# Antibody mutations at the interface with a calcium-mediated lectin domain

The target is a calcium-mediated lectin domain-containing protein from Ophiocordycipitaceae.

Target sequence: MPAKVHISANKAIISGASGNFRSATIKANADVLQLVTIRVDETDFRFTGMGEADKIIGSTQLPDSFDKIEVTSEFVDGQKARPSVELRNMGFSSLGAGGKLVIVAENGDDESFDDTIIEFHA

Starting antibody Fv, numbered sequentially along each chain: VH: QVQLVQSGAELKKPGSSVKVSCKASGYNFDWLVINWVKQAPGQGLEWIGRILGLDGDTHYNQDFKDKATLTVDKSTNTAYMELSSLRSEDTAVYYCARRDLSRLVDWGQGTLVTVSS VL: DIQMTQSPSTLSASVGDRVTITCKASENVRNKLSWYQQKPGKAPKLLIYGITSLQTGVPSRFSGSGSGTDFTLTISSLQPDDFATYYCGQNYKHRWTFGQGTKVEVK

Computed backbone of the complex, before any changes:
Amino acid sequence: MPAKVHISANKAIISGASGNFRSATIKANADVLQLVTIRVDETDFRFTGMGEADKIIGSTQLPDSFDKIEVTSEFVDGQKARPSVELRNMGFSSLGAGGKLVIVAENGDDESFDDTIIEFHA
Amino acid sequence: QVQLVQSGAELKKPGSSVKVSCKASGYNFDWLVINWVKQAPGQGLEWIGRILGLDGDTHYNQDFKDKATLTVDKSTNTAYMELSSLRSEDTAVYYCARRDLSRLVDWGQGTLVTVSS
Amino acid sequence: DIQMTQSPSTLSASVGDRVTITCKASENVRNKLSWYQQKPGKAPKLLIYGITSLQTGVPSRFSGSGSGTDFTLTISSLQPDDFATYYCGQNYKHRWTFGQGTKVEVK
Repeated sequence: MPAKVHISANKAIISGASGNFRSATIKANADVLQLVTIRVDETDFRFTGMGEADKIIGSTQLPDSFDKIEVTSEFVDGQKARPSVELRNMGFSSLGAGGKLVIVAENGDDESFDDTIIEFHA
Repeated sequence: QVQLVQSGAELKKPGSSVKVSCKASGYNFDWLVINWVKQAPGQGLEWIGRILGLDGDTHYNQDFKDKATLTVDKSTNTAYMELSSLRSEDTAVYYCARRDLSRLVDWGQGTLVTVSS
Repeated sequence: DIQMTQSPSTLSASVGDRVTITCKASENVRNKLSWYQQKPGKAPKLLIYGITSLQTGVPSRFSGSGSGTDFTLTISSLQPDDFATYYCGQNYKHRWTFGQGTKVEVK
């Protein structure tokens, strides 16, 4: 069964993905600090950074077994974190040596939908 | 309140280098995006580049890529700009400024660098 | 690079005058336009960001307008504290460029 992705505002919930993904990589294309939390069941992995040209701002290995992953995307506005305006599921890619799931985020300033890129790799 | 305090004026000879500091307080240094701006005597504002406090990620104006080097020291909450191979046209006031989205909201007091033989 | 052309270069005015300064971008900068005030020997001070938004602590006599490539800073009734040089700035595509400045001086 392929993973199911449900997106609401600045959050994506990924279910049915246990054993499908070994790692996650977070990339940035923003001149604004990006804040990403990947919650695997009850464990949080937090990433912070900014940059250009798909700058990798973090990566993590995923546990072998889990029920769901929740991705939360935010950016820094002055003294506080603000939710990204929209996330999109860019779908699965089987190109190359393994499949990946790509979630992208938009802060709302240019609608490029690449301010933050979260890749889950098989 | 956010404060950016810069190092004092510098008198330098051509061919030397200078390192200007910008000490930040009142803001989370990991979130700090410092931009450096040049203002030559009687002239307008020219952007040099910016640096992120978290990891030192930089983005430079192409015109300054071989002139300026931006660094940070998280242990002292300080950003630095080093100017190399100084020439008379490098004489200017240099500002650090905190960028918040599309605005330069907090400015240091400026550092005069004078290059004179 | 996006070039910012500011006019006039110098403006003579009296207290109470309505002052208008224009700024033209060589391409569309969206809402990434801000205005700064600078007095001699001092750092620039942010007045307006996002074309029209007034920075905290800036008097309401300052206002911004325009869109895309054509922008205006207006001082509705000039005060003695407003004699200064004004700059527009933009950072669309993550690179800052500024207008050359408008000096507002006593008539």

All structures and binding outcomes described here are predicted, and none has been measured.

## Heavy CDR2 and the charged contacts

The first design, heavy D55N, is predicted to bind far worse than the starting antibody, which remains the baseline. Heavy D55 forms a salt bridge with target K55, whereas the mutant cannot be placed reliably on the target. Asparagine keeps the size of aspartate but lacks its charge, so the negative charge is probably what matters.

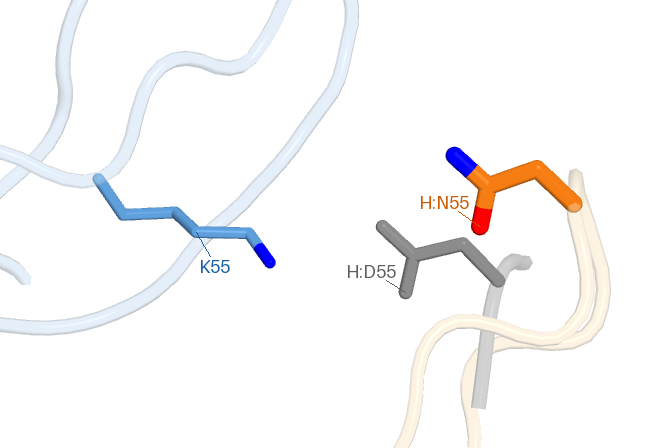
Heavy D55N beside target K55, with the old side chain in gray, the new one in orange and the target in blue. The close-ups each come from a single predicted structure, whose polar contacts are dashed; the discussion ignores those that don't recur across predictions.

Heavy R50Y also makes predicted binding much weaker. The arginine pairs with target D31 and rests against target M50; with tyrosine, no dependable binding geometry emerges. An aromatic ring might still pack against methionine, but it cannot offset an acidic neighbor, which may explain the loss.

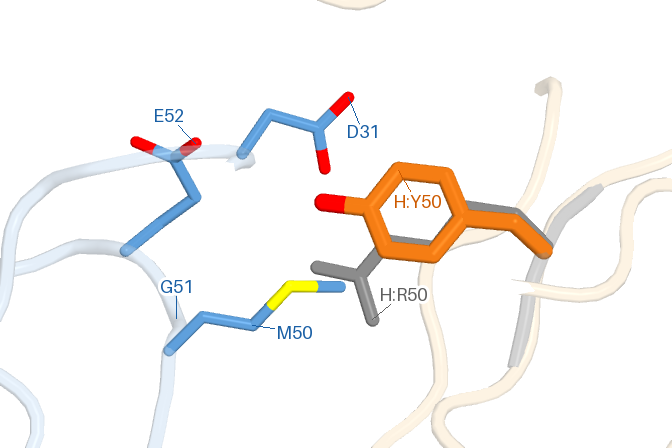
Heavy R50Y, overlaid on the earlier design's pose, with target D31, M50, G51 and E52.

Computed binding goes down sharply with heavy Y27Q + heavy D57E + light K32N. In the baseline, heavy Y27 lies against target G78 and Q79 and hydrogen bonds to the glycine's backbone. Heavy D57 and light K32 form salt bridges with target K55 and D109, respectively. The mutant complex is uncertain, and no single mutation can be blamed.

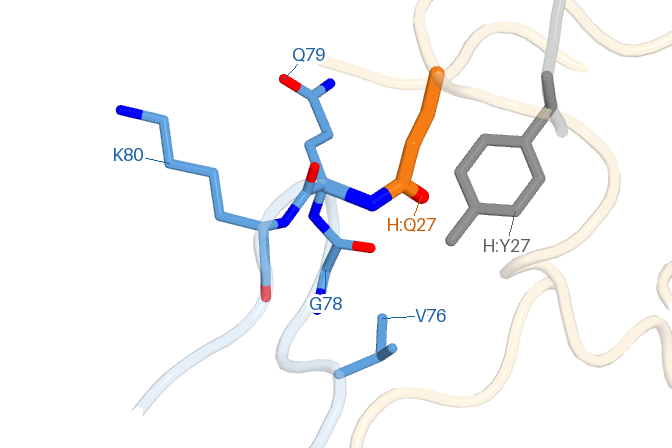
Heavy Y27Q with target V76, G78, Q79 and K80.

## Heavy CDR3, CDR1 and the hydrophobic surface

Heavy L101V is predicted to bind better and becomes the baseline. In CDR3, the leucine contacts target V32 and D77; valine keeps these partners and adds target F75. Elsewhere, light K32 exchanges its salt bridge with target D109 for packing, and light Y92 comes against target D110. The shorter, beta-branched side chain may let the antibody settle differently on this surface.

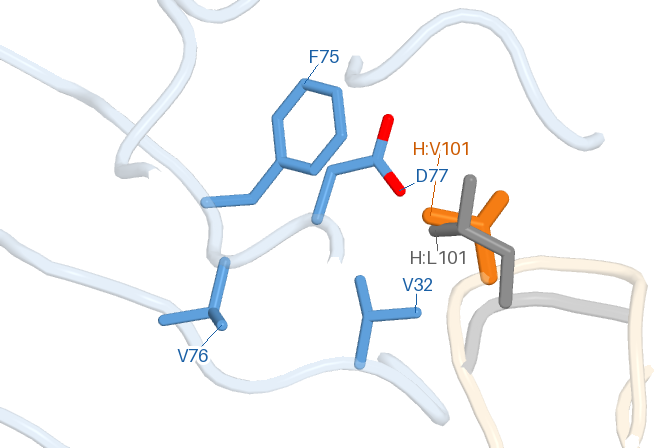
Heavy L101V among target V32, F75, V76 and D77.

On this new baseline, heavy D30E + heavy R50L + heavy R98I is predicted to be highly deleterious. Heavy D30 only grazes target L33, as heavy R98 does target G78, and the mutant has no well-defined placement. Losing the salt bridge from heavy R50 to target D31 is a plausible cause, consistent with heavy R50Y, although the accompanying mutations could contribute.

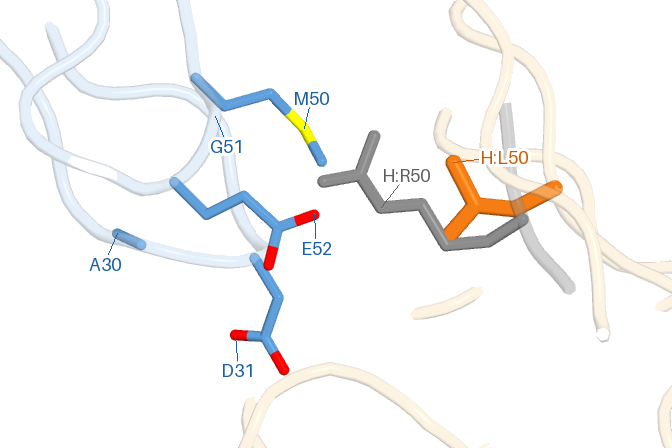
Heavy R50L with target A30, D31, M50, G51 and E52.

Predicted binding is far weaker with heavy W31V. The CDR1 tryptophan covers target L33 and V76, and its replacement leaves the antibody's position unresolved. Valine is hydrophobic too, but is probably too small to span the surface that the indole ring buries.

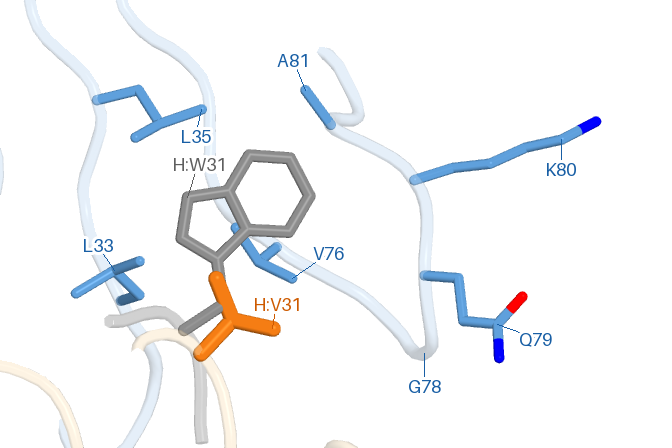
Heavy W31V with target L33, L35, V76 and G78 through A81.

## The region around target D31

Light K32R is predicted to bind worse and is not retained. The lysine packs against target D109, while arginine forms salt bridges with both target D109 and D31. At the same time, heavy R50 and heavy R99 lose their bridges to target D31. The new arginine appears to compete for an acid that the heavy chain already engages, so a local gain comes at a wider cost.

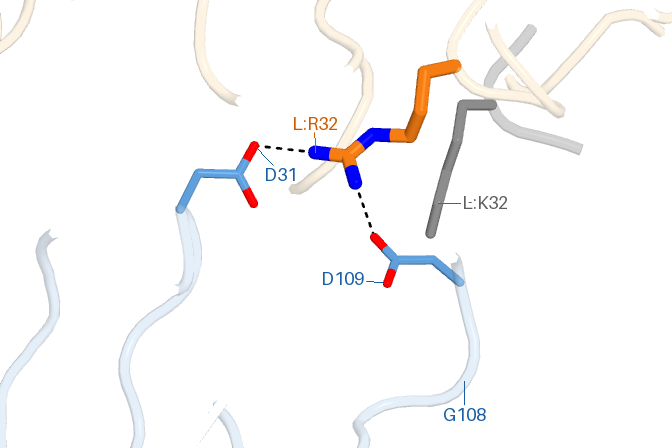
Light K32R with target D31, G108 and D109.

With light H94E, computed binding goes down steeply. This CDR3 histidine sits against target A30, D31 and E52, and hydrogen bonds to the last of them. The mutant's contacts cannot be assigned with confidence, but a glutamate placed beside these acidic residues would be expected to suffer repulsion.

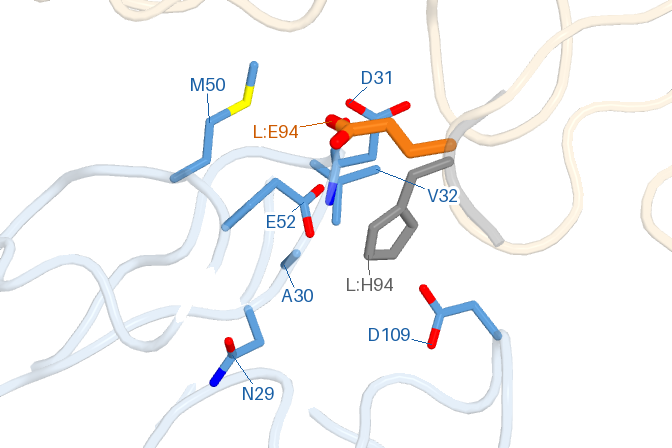
Light H94E, overlaid on the earlier design's pose, with target residues including A30, D31 and E52.

The combination heavy V33I + light N31K + light N91H is predicted to be advantageous, and all of it joins heavy L101V in the baseline. Heavy I33 keeps the valine's contact with target M50 and also reaches target V32. Light position 31 makes no lasting contact before or after, and light H91 newly brushes target D31.

The surrounding network also shifts. Heavy R50 moves its salt bridge from target D31 to E52, light K32 gains a hydrogen bond to the backbone of target D109, and heavy R99 loses its packing and backbone hydrogen bond with target D31. Fuller hydrophobic packing by isoleucine is a reasonable explanation for the gain, but no design tests it alone.

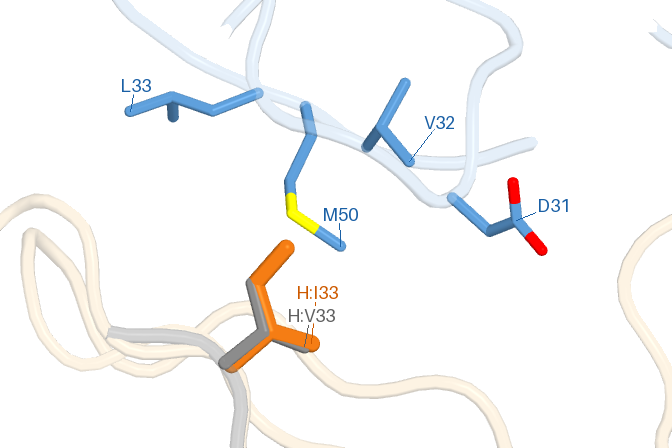
Heavy V33I with target D31, V32, L33 and M50.

## Across the heavy-chain loops

Heavy Y27D is predicted to be damaging. The aspartate still touches target Q79, but the tyrosine's packing and backbone hydrogen bond with target G78 disappear. A new contact between heavy W31 and target L35 evidently does not compensate. A short, charged side chain seems less suited than tyrosine to covering this glycine-containing loop.

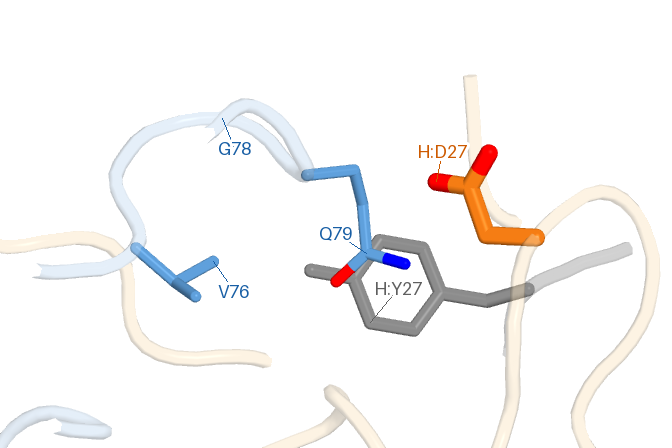
Heavy Y27D with target V76, G78 and Q79.

The design heavy L52G + heavy L54F + light H94Y is predicted to bind much worse. In the baseline, heavy L52 meets target L33 and M50, heavy L54 meets target T48, and light H94 hydrogen bonds to target E52. Glycine removes a hydrophobic side chain, and the larger rings may crowd their sites. With no trustworthy model of the mutant complex, and no test of each mutation alone, these effects cannot be separated.

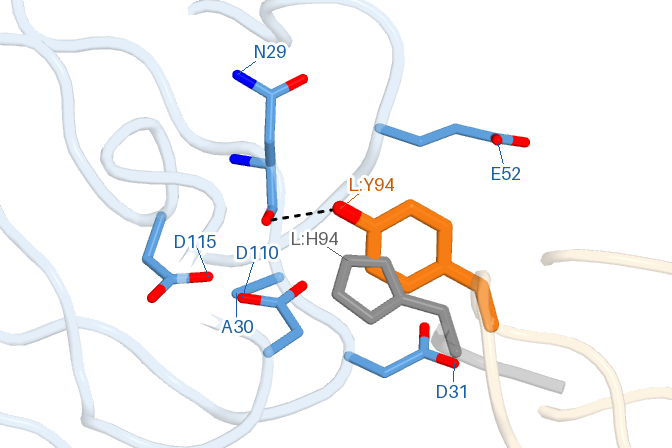
Light H94Y with target N29, A30, D31, E52, D110 and D115.

Computed binding goes up with heavy R99K, which is carried forward. In the preceding baseline, the arginine holds target D31 by a salt bridge alone. Lysine keeps that bridge and restores both the packing and the backbone hydrogen bond, although light K32 loses its hydrogen bond to the backbone of target D109. The compact ammonium group may fit this loop more readily than a broad guanidinium group does.

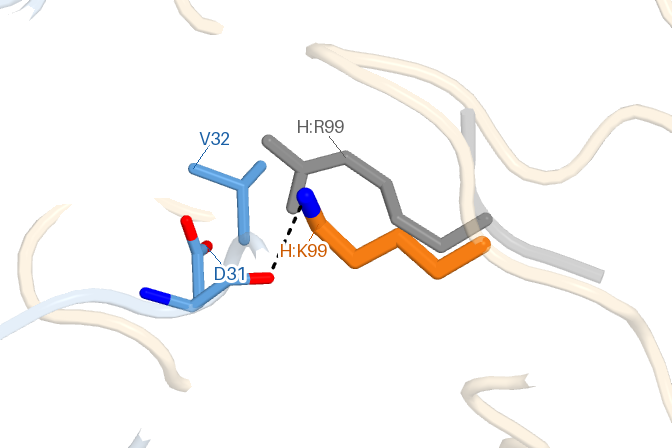
Heavy R99K with target D31 and V32.

## The edges of the interface

Light R30K is predicted to be neutral, so the baseline keeps its arginine. That residue has no persistent contact with the target, and lysine only skims target D110. Conserving the charge at such a peripheral position presumably changes little.

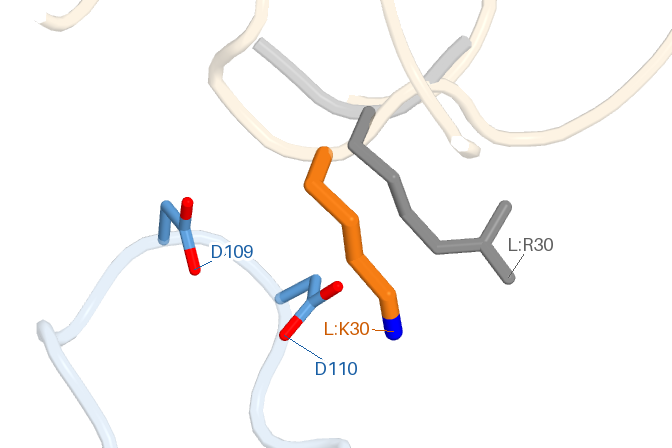
Light R30K with target D109 and D110.

Heavy D30P is predicted to be tolerated, with essentially no change, and is not adopted. Aspartate and proline alike make only glancing contact with target L33. This suggests that CDR1 does not need the charge here and can accommodate proline's constrained backbone.

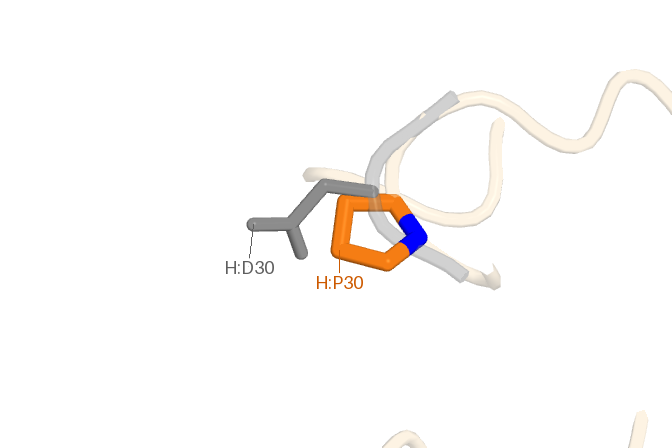
Heavy D30P, with no target residue near enough to be drawn.

For heavy H59R, predicted binding is weaker, and the baseline stands. The histidine packs against target E52, and arginine adds a salt bridge to that contact. However, heavy R50 switches from target E52 back to D31, heavy I33 loses target V32, and heavy K99 no longer packs against target D31. Heavy D57 does gain packing with target K55. As with light K32R, the new arginine seems to displace an existing partner from a target acid.

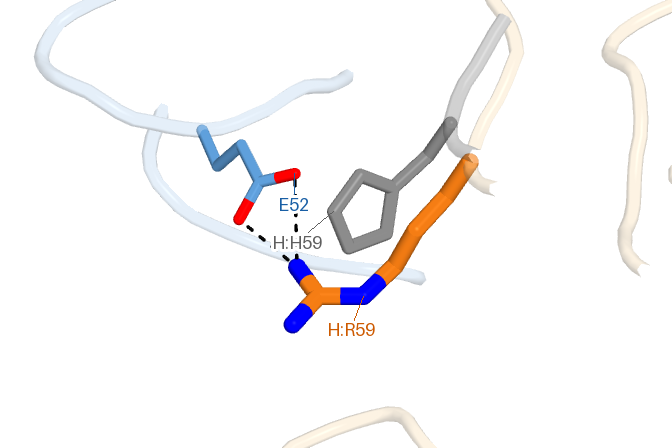
Heavy H59R with target E52.

## The interface as a whole

The best design overall is heavy V33I + heavy R99K + heavy L101V + light N31K + light N91H. It is predicted to bind far better than the starting antibody, and its interface is modelled with confidence.

Final sequence: VH: QVQLVQSGAELKKPGSSVKVSCKASGYNFDWLIINWVKQAPGQGLEWIGRILGLDGDTHYNQDFKDKATLTVDKSTNTAYMELSSLRSEDTAVYYCARKDVSRLVDWGQGTLVTVSS VL: DIQMTQSPSTLSASVGDRVTITCKASENVRKKLSWYQQKPGKAPKLLIYGITSLQTGVPSRFSGSGSGTDFTLTISSLQPDDFATYYCGQHYKHRWTFGQGTKVEVK

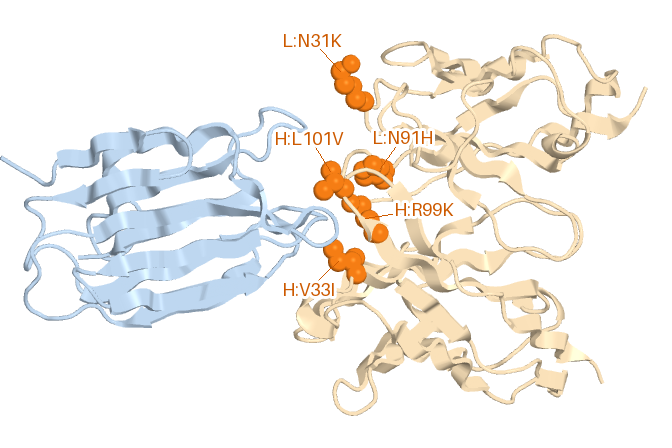
The final complex, with the target in pale blue, the antibody in pale orange and the side chains that differ from the start as orange spheres.

The predictions favor well-placed positive charges facing the target's acidic residues. Heavy K99 pairs with target D31, heavy R50 with target E52, heavy R103 with target D77 and light K32 with target D109, while light H94 hydrogen bonds to target E52. Near target K55, negative charge is preferred. Heavy D57 supplies the final salt bridge there, and heavy D55 appears important in the starting antibody, although its bridge is absent from the final model.

At the packing positions, the predictions favor large aromatics at heavy 27 and 31, over target G78, L33 and V76, and a compact valine at heavy 101 beside target F75. Heavy I33 and L52 cover target M50, and heavy L54 meets target T48, though these aliphatic positions are varied only in combinations.

The predictions argue against shrinking the heavy CDR1 aromatics, removing the charge of heavy R50 or D55, and placing an acid at light 94. They also disfavor arginine at light 32 or heavy 59, where a new salt bridge comes at the expense of contacts already in place.